User: The target is a carboxymuconolactone decarboxylase-like domain-containing protein from Clonostachys.

Target sequence: MSDDKLTTGARLALEFFGAEPLQKIGADARDDLPNSIGREYIAEVCFSSYDRPGLEFRERLMINIAMLVALNRAPELRLHIWAGLKNGLTEEQICEIIRHTMIYCGVPAGRDALRIASDIFHERKQAAEKSSGKERL

Starting minibinder: DLTEEEQELIEELIDAAKSDESSSKELAKLFDKAFKKIHKQYKSTKKAFEILAAIGYLFEEVLEKRRKES

Backbone model:
């Protein structure tokens, strides 16, 4: 039971976030109790649940982004916006999700989320320009 | 960092990923087999995530090559 959930969750977390965000979580995190709990729960508890049918990653990301705007959890929101772009959400769709949350969560939370999205879009554009310049030239 | 057995499992996963004959379910089984062995050996979530990310980079490289060949 637990070994299967940990393994399934680890694979799904990798598919959901991609290697680089997962590396940053692992590489930046100390080998101590708080970070070990975080890594364990990401795989065994959180992402093992994504093995359930009914919602694709893209749909789950729309829900996650909306909830994270409401919860005002900037570090986690950054990860899920990045994952949203990886999993087929466009910049326009991400902005529309955030705009929609403002109706219920208020302008300050939404404005903070839009600033985070702007930062991610810029970072992704810069990363793409570096890869394109090296690979295409 | 990896044992010879662990390297062989990762190589098997990468070879299967390069093959057009392997399904997503078959790749997931191979991934799970390799991950379980590595996690059980290290008993460290940090090390497990480090290896997980490394496997992810290799897997993404293979998938990128497949897309360019299409």
């Amino acid at each position: 039971m637990s070994d299967d959930k940990l393994t399934t969750g680890a694979r799904l977390a990798l598919e959901f976030f991609g290697a680089e965000p997962l590396q940053k979580i692992g590489a930046d995190a100390r080998d101590d109790l708080p970070n070990s709990i975080g890594r364990e729960y990401i795989a065994e508890v959180c992402f093992s649940s994504y093995d359930r049918p009914g919602l694709e990653f893209r749909e789950r990301l729309m829900i996650n982004i909306a909830m994270l705007v409401a919860l005002n959890r900037a570090p986690e929101l950054r990860l899920h916006i990045w994952a949203g772009l990886k999993n087929g959400l466009t910049e326009e769709q991400i902005c529309e999700i955030i705009r929609h949350t403002m109706i219920y969560c208020g302008v300050p939370a939404g404005r903070d989320a839009l600033r985070i999205a702007s930062d991610i879009f810029h970072e992704r554009k810069q990363a793409a320009e570096k890869s394109s310049g090296k690979e295409r030239l | 960092d990896l044992t010879e057995e662990e390297q062989e499992l990762i190589e098997e996963l990468i070879d299967a990923a390069k093959s057009d004959e392997s399904s997503s379910k078959e790749l997931a089984k191979l991934f799970d087999k390799a991950f379980k062995k590595i996690h059980k050996q290290y008993k460290s979530t940090k090390k497990a995530f480090e290896i997980l990310a490394a496997i992810g980079y290799l897997f993404e490289e293979v998938l990128e090559k497949r897309r360019k060949e299409s």

Reply: All structures and binding outcomes here are computer predictions, not measurements.

User: The first candidate swaps Phe49 to Ala in the binder's third helix, where the ring rests against target Leu22, Gly26 and Arg39. What happens?

Reply: Predicted affinity is about unchanged, so the starting design remains the incumbent, the best so far. Alanine only grazes target Arg39. Binder Thr45 and Lys46 also lose contact with that arginine, while binder Ser44 and Lys46 gain backbone hydrogen bonds, which may offset the losses.

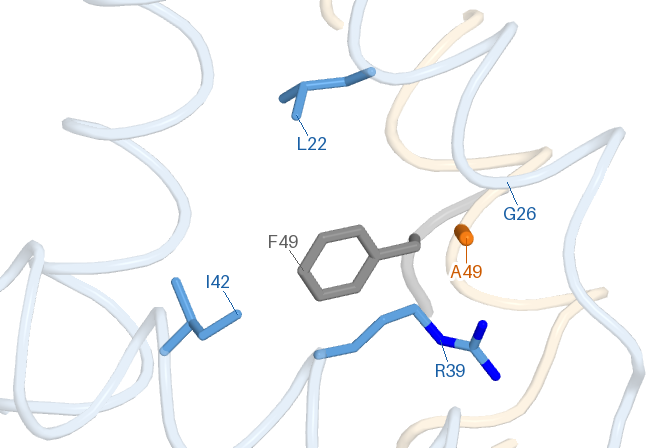
Phe49 to Ala near target Leu22, Gly26 and Arg39, with the old side chain gray, the new one orange and target residues blue. Each close-up shows one of several predicted models, with close polar atoms joined by dashes; the text follows the consensus of the predictions, so the two can differ.

User: What about Ala53 to Val, in the same helix? The alanine touches target Gln23.

Reply: This candidate is predicted to bind more tightly and becomes the incumbent. Valine reaches target Ala19 and Leu22 as well as Gln23, so its branched side chain probably fills a small nonpolar gap. Contacts around binder residues 44 to 46 shift just as in the previous candidate, which makes them a less likely explanation.

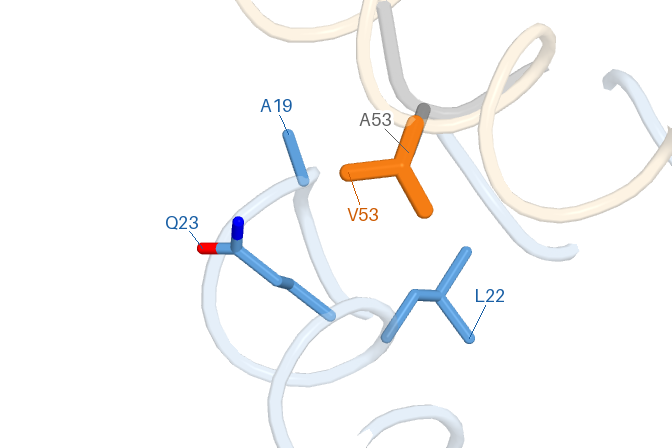
Ala53 to Val beside target Ala19, Leu22 and Gln23.

User: Farther along that helix, Glu60 hydrogen-bonds to the backbone of target Ala19. How does Glu60 to Trp fare?

Reply: The swap is expected to hurt. Tryptophan lies against target Glu15 and gives up the hydrogen bond. A bulky ring beside an acidic residue seems a poor trade for that polar anchor.

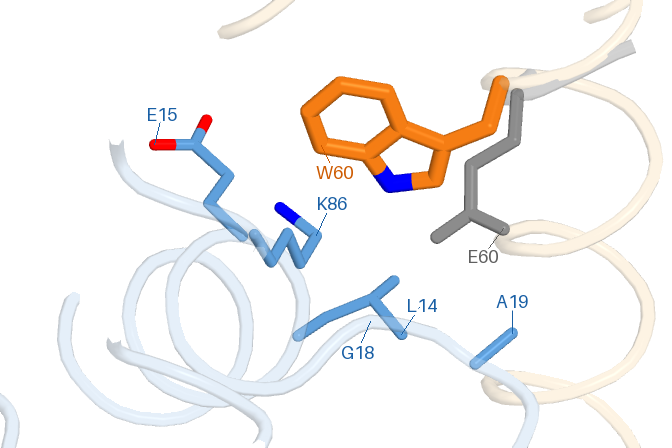
Glu60 to Trp with target Leu14, Glu15 and Ala19.

User: And Lys46 to Glu? Near the start of the third helix, this lysine hydrogen-bonds to the backbone of target Ala29, and meets target Asp31 through packing and a backbone hydrogen bond.

Reply: Predicted affinity decreases sharply. The binder no longer has a reliable placement, so there are no new contacts to describe. Glutamate cannot donate a side-chain hydrogen bond to a backbone carbonyl, and its negative charge would probably repel target Asp31.

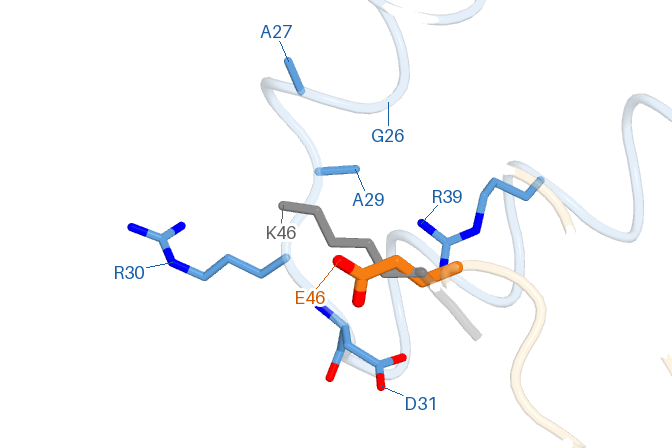
Lys46 to Glu near target Ala29, Asp31 and Arg39.

User: Tyr57, also in the third helix, covers target Ala19, Glu20 and Gln23 and hydrogen-bonds to that glutamine. What does Tyr57 to Asn do?

Reply: The candidate is predicted to bind more weakly. Asparagine touches only target Ala19, and small gains at binder Phe35 and Lys46 do not compensate. Either the ring's broad surface or its hydrogen bond could be what is missing.

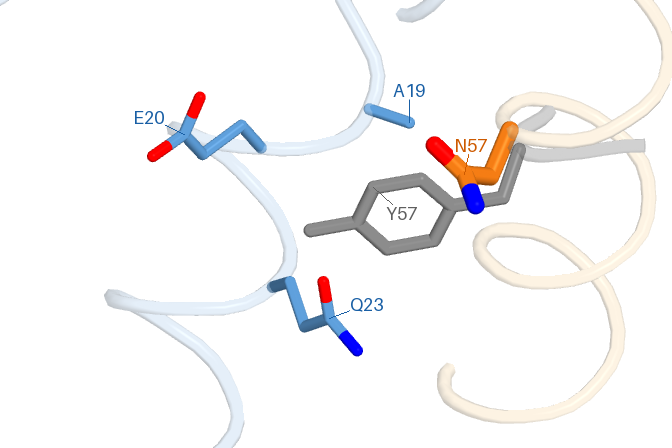
Tyr57 to Asn facing target Ala19, Glu20 and Gln23.

User: In the binder's second helix, His39 sits against target Leu6. How about His39 to Tyr?

Reply: Predicted affinity decreases. Tyrosine keeps target Leu6 and adds Ala10, but binder Val53 loses its contact with target Ala19. The larger rigid ring may nudge the binder out of its fit, though the contacts do not settle this.

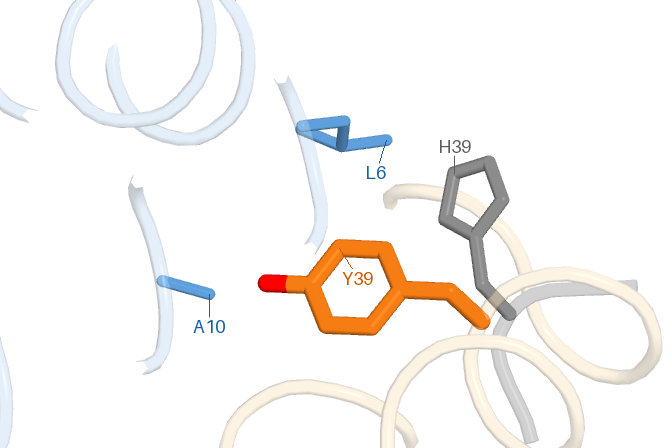
His39 to Tyr beside target Leu6 and Ala10.

User: Asp32, in the same helix, touches target Thr7 and Arg11 and forms a salt bridge with the arginine. What comes of Asp32 to Tyr?

Reply: This swap is expected to hurt. Tyrosine settles against target Asp4 and Thr7, leaving Arg11 behind. The likely cost is the pairing of opposite charges, which a neutral ring cannot supply.

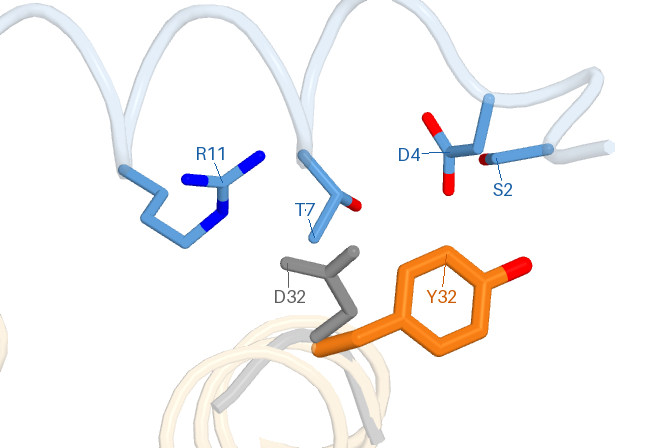
Asp32 to Tyr with target Asp4, Thr7 and Arg11.

User: One turn along, Phe35 lies on target Thr7 and Ala10. What about Phe35 to Gln?

Reply: The candidate is predicted to bind more weakly. Glutamine touches the same two residues, so the contacts alone do not explain it. A flat, nonpolar ring probably covers their methyl groups better than a flexible amide that is costly to remove from water.

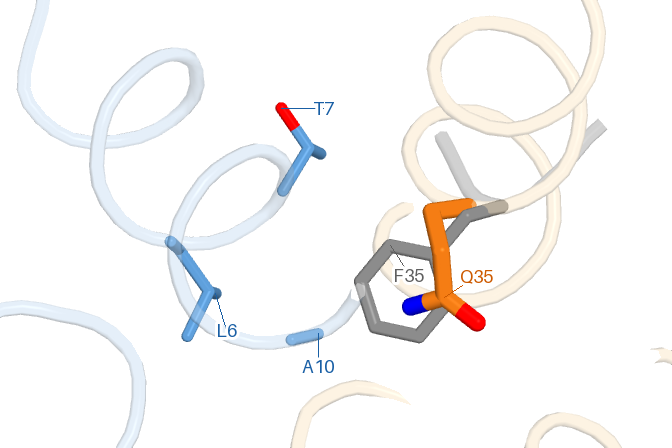
Phe35 to Gln near target Leu6, Thr7 and Ala10.

User: What does Tyr57 to Leu do? The incumbent's tyrosine still spans target Ala19, Glu20 and Gln23, with its hydrogen bond to Gln23.

Reply: Predicted affinity decreases. Like asparagine, leucine reaches only target Ala19, and hydrogen bonds rearrange around binder Ser44 and Lys46. Being hydrophobic appears insufficient here, as both shorter side chains leave target Glu20 and Gln23 uncovered.

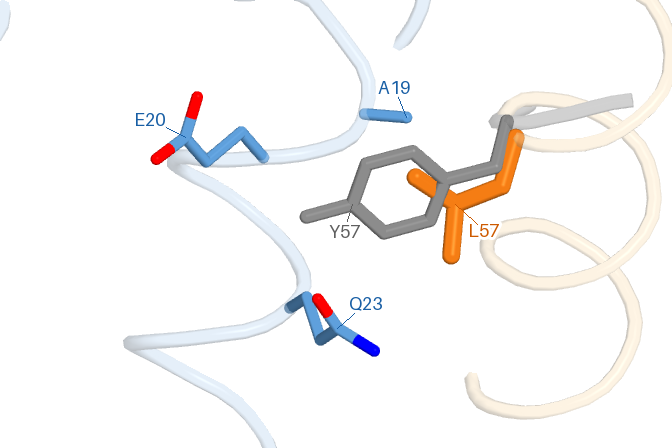
Tyr57 to Leu opposite target Ala19, Glu20 and Gln23.

User: And Asp32 to Thr, replacing the aspartate that touches target Thr7 and pairs with target Arg11?

Reply: The swap is expected to hurt. Threonine retains only target Thr7, although binder Phe31 and Phe35 pick up contacts with target Ala10 and Leu6, respectively. A large and a small neutral replacement both lose the salt bridge, which suggests that the negative charge is what matters.

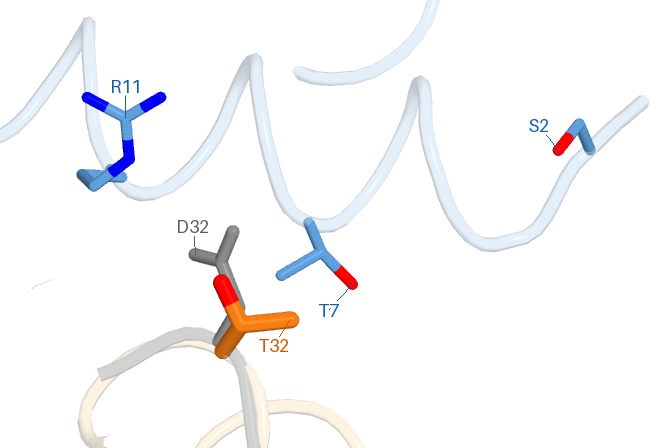
Asp32 to Thr near target Thr7 and Arg11.

User: Lys36, in the second helix, leans on target Thr7. How does Lys36 to Arg compare?

Reply: Predicted affinity holds about level, and the incumbent stays. Arginine trades the Thr7 contact for a salt bridge with target Asp4. Both side chains are long and positive, so they may be largely interchangeable here.

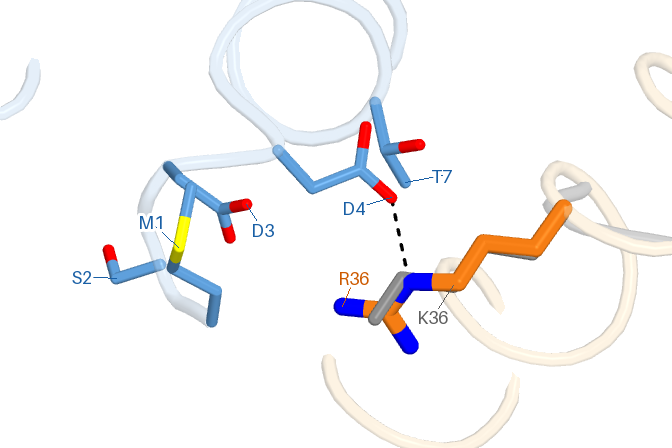
Lys36 to Arg with target Asp3, Asp4 and Thr7.

User: Gly56, in the third helix, only brushes target Leu14 and Ala19. What happens with Gly56 to Asp?

Reply: This candidate is predicted to bind much more weakly. Aspartate presses against both residues, and bonds shift around binder Ser44 and Lys46. The swap probably forces a charge into a tight nonpolar space with no partner, though one variant cannot separate the cost of charge from that of size.

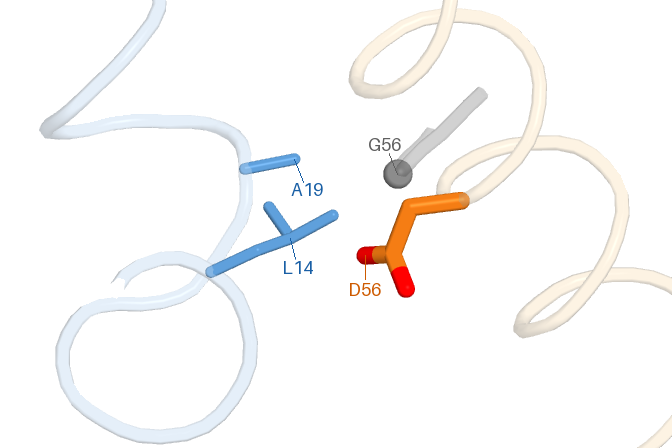
Gly56 to Asp beside target Leu14 and Ala19.

User: Thr45, at the start of the third helix, makes only glancing contact with target Asp31 and Arg39. What about Thr45 to Ser?

Reply: Predicted affinity increases, and this candidate becomes the incumbent, keeping Val53. Serine's own contacts are just as faint, while neighboring binder Ser44 now touches target Glu40. Dropping a methyl group may let this end of the helix settle closer, but the contacts offer little explanation.

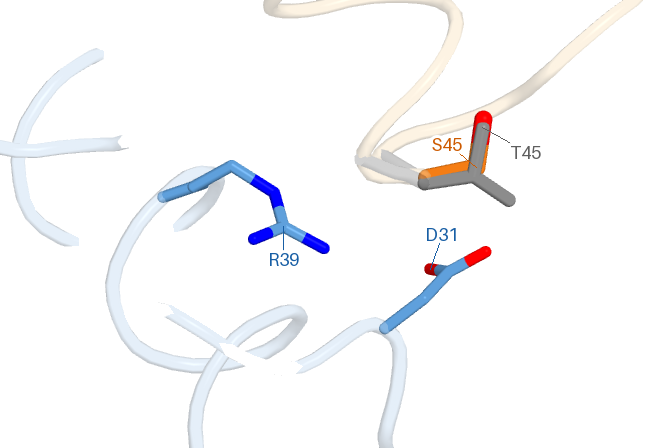
Thr45 to Ser near target Asp31 and Arg39.

User: In the second helix, Ala28 touches target Arg11. What does Ala28 to Arg do?

Reply: Predicted affinity barely moves, so the swap is not kept. The new arginine forms a salt bridge with target Glu15, but also lies against the like-charged target Arg11. Attraction and repulsion may cancel, and binder Ser44 and Leu52 each lose a contact.

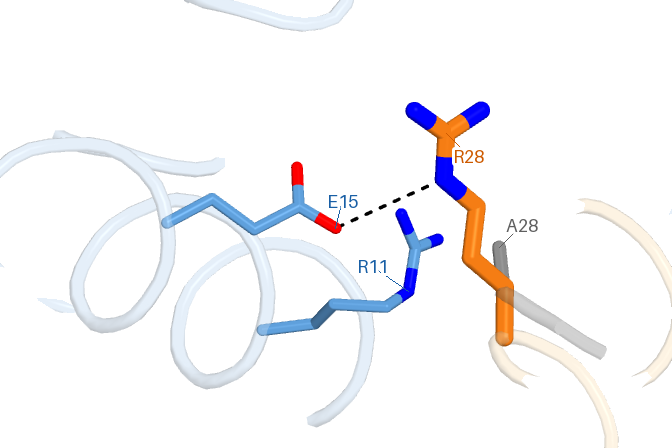
Ala28 to Arg with target Arg11 and Glu15.

User: How about His39 to Arg? The binder's histidine still rests on target Leu6.

Reply: The swap is expected to help, and it joins Val53 and Ser45 in a new incumbent. Arginine keeps target Leu6, hydrogen-bonds to target Thr7 and forms a salt bridge with target Asp4, which binder Lys36 gives up. Binder Ser44 and Ser45 also form new hydrogen bonds to target Asp31 and Arg39, respectively, while Ser44 sheds other contacts. Unlike tyrosine, arginine offers a flexible nonpolar stem and a charged tip, which plausibly suits this mixed surface.

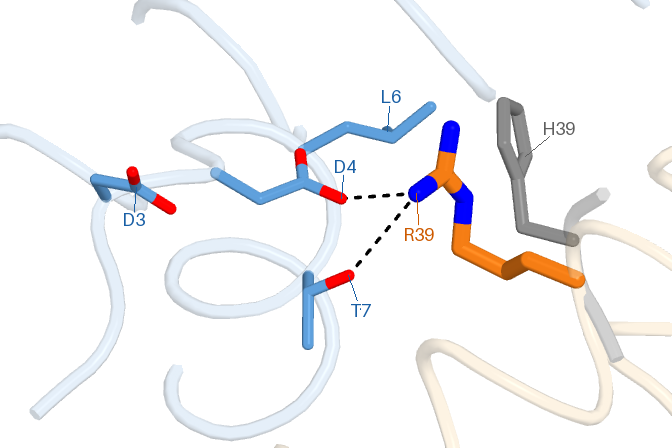
His39 to Arg near target Asp4, Leu6 and Thr7.

User: Ala34, in the second helix, has no lasting contact with the target. What comes of Ala34 to Ser?

Reply: Predicted affinity decreases. Serine makes no lasting contact either, so the interface does not explain the result. Serine favors helices less than alanine does, and may loosen the helix that presents binder Asp32 and Phe35.

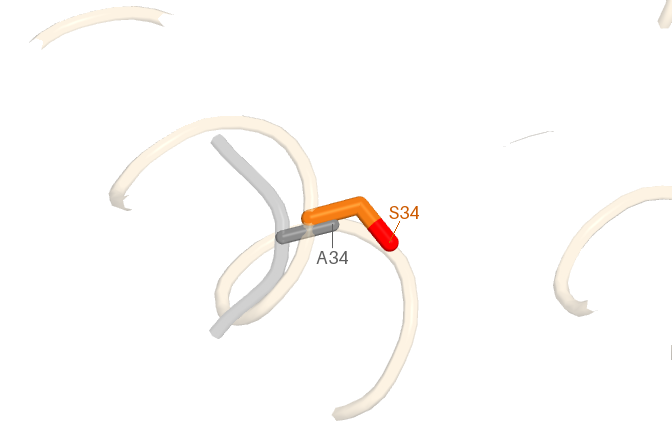
Ala34 to Ser, with no target residue close enough to be drawn.

User: What about Tyr57 to Phe? The tyrosine continues to cover target Ala19, Glu20 and Gln23 and to hydrogen-bond with Gln23.

Reply: This candidate is predicted to bind about as tightly as the incumbent, which stays. Phenylalanine loses the hydrogen bond but covers all three residues, and binder Glu60 gains packing against target Ala19. Set beside asparagine and leucine, this suggests that the aromatic ring matters more than the hydroxyl.

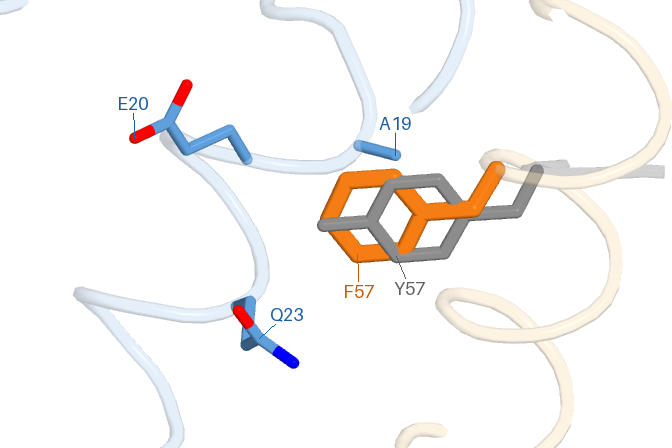
Tyr57 to Phe facing target Ala19, Glu20 and Gln23.

User: In the incumbent, Lys46 hydrogen-bonds to the backbone of target Gly26 and Ala29 and lies against target Asp31 and Arg39. How does Lys46 to Ile fare?

Reply: The swap is expected to hurt. Isoleucine keeps the packing but loses both hydrogen bonds, and contacts shift at binder Ser45, Phe49 and Val53. The site appears to want a long, positive hydrogen-bond donor, which fits the larger predicted loss with glutamate.

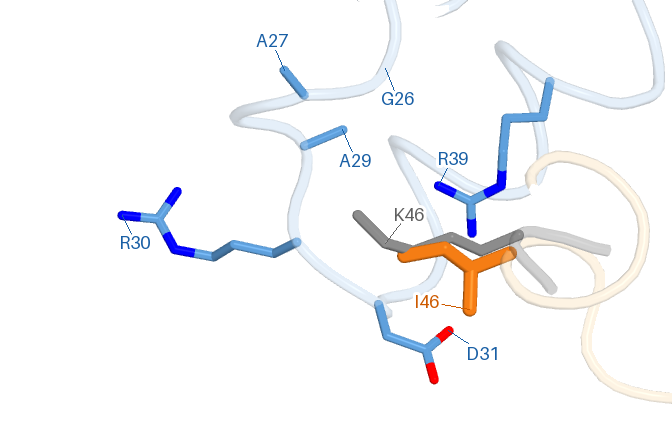
Lys46 to Ile with target Gly26, Ala29, Asp31 and Arg39.

User: Which design comes out best overall?

Reply: It is the incumbent carrying Ala53 to Val, Thr45 to Ser and His39 to Arg. It is predicted to bind much more tightly than the starting design, with a confidently modelled interface.

Final sequence: DLTEEEQELIEELIDAAKSDESSSKELAKLFDKAFKKIRKQYKSSKKAFEILVAIGYLFEEVLEKRRKES

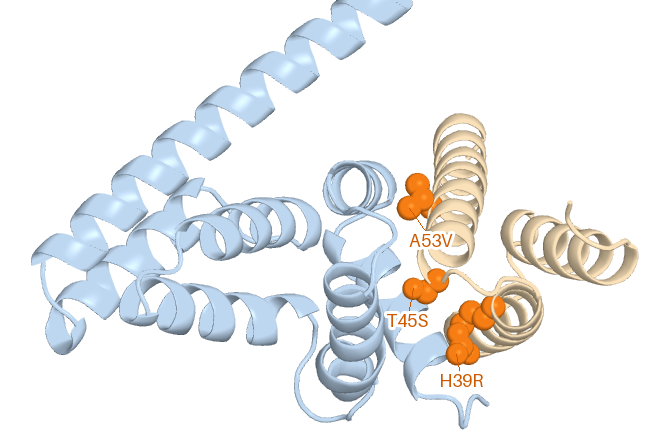
The final complex, with the target pale blue, the binder pale orange and the side chains that differ from the start as orange spheres.

User: What does this target want from a binder?

Reply: On the binder's second helix, the predictions favor a negative charge at 32 for target Arg11, a nonpolar ring at 35 over target Thr7 and Ala10, and arginine at 39 reaching target Asp4, Leu6 and Thr7. Alanine is preferred to serine at 34, while 28 and 36 tolerate arginine without predicted gain.

On the third helix, they favor serine over threonine at 45, lysine at 46 for the backbone of target Gly26 and Ala29, and valine at 53 against target Ala19, Leu22 and Gln23. They also favor glycine at 56, an aromatic ring at 57 and glutamate at 60 for the backbone of target Ala19. Position 49 tolerates losing its ring.

Above all, the predictions argue against a negative charge at binder positions 46 or 56. They also disfavor neutralizing 32 or 46, shortening 57, and placing large rings at 39 or 60.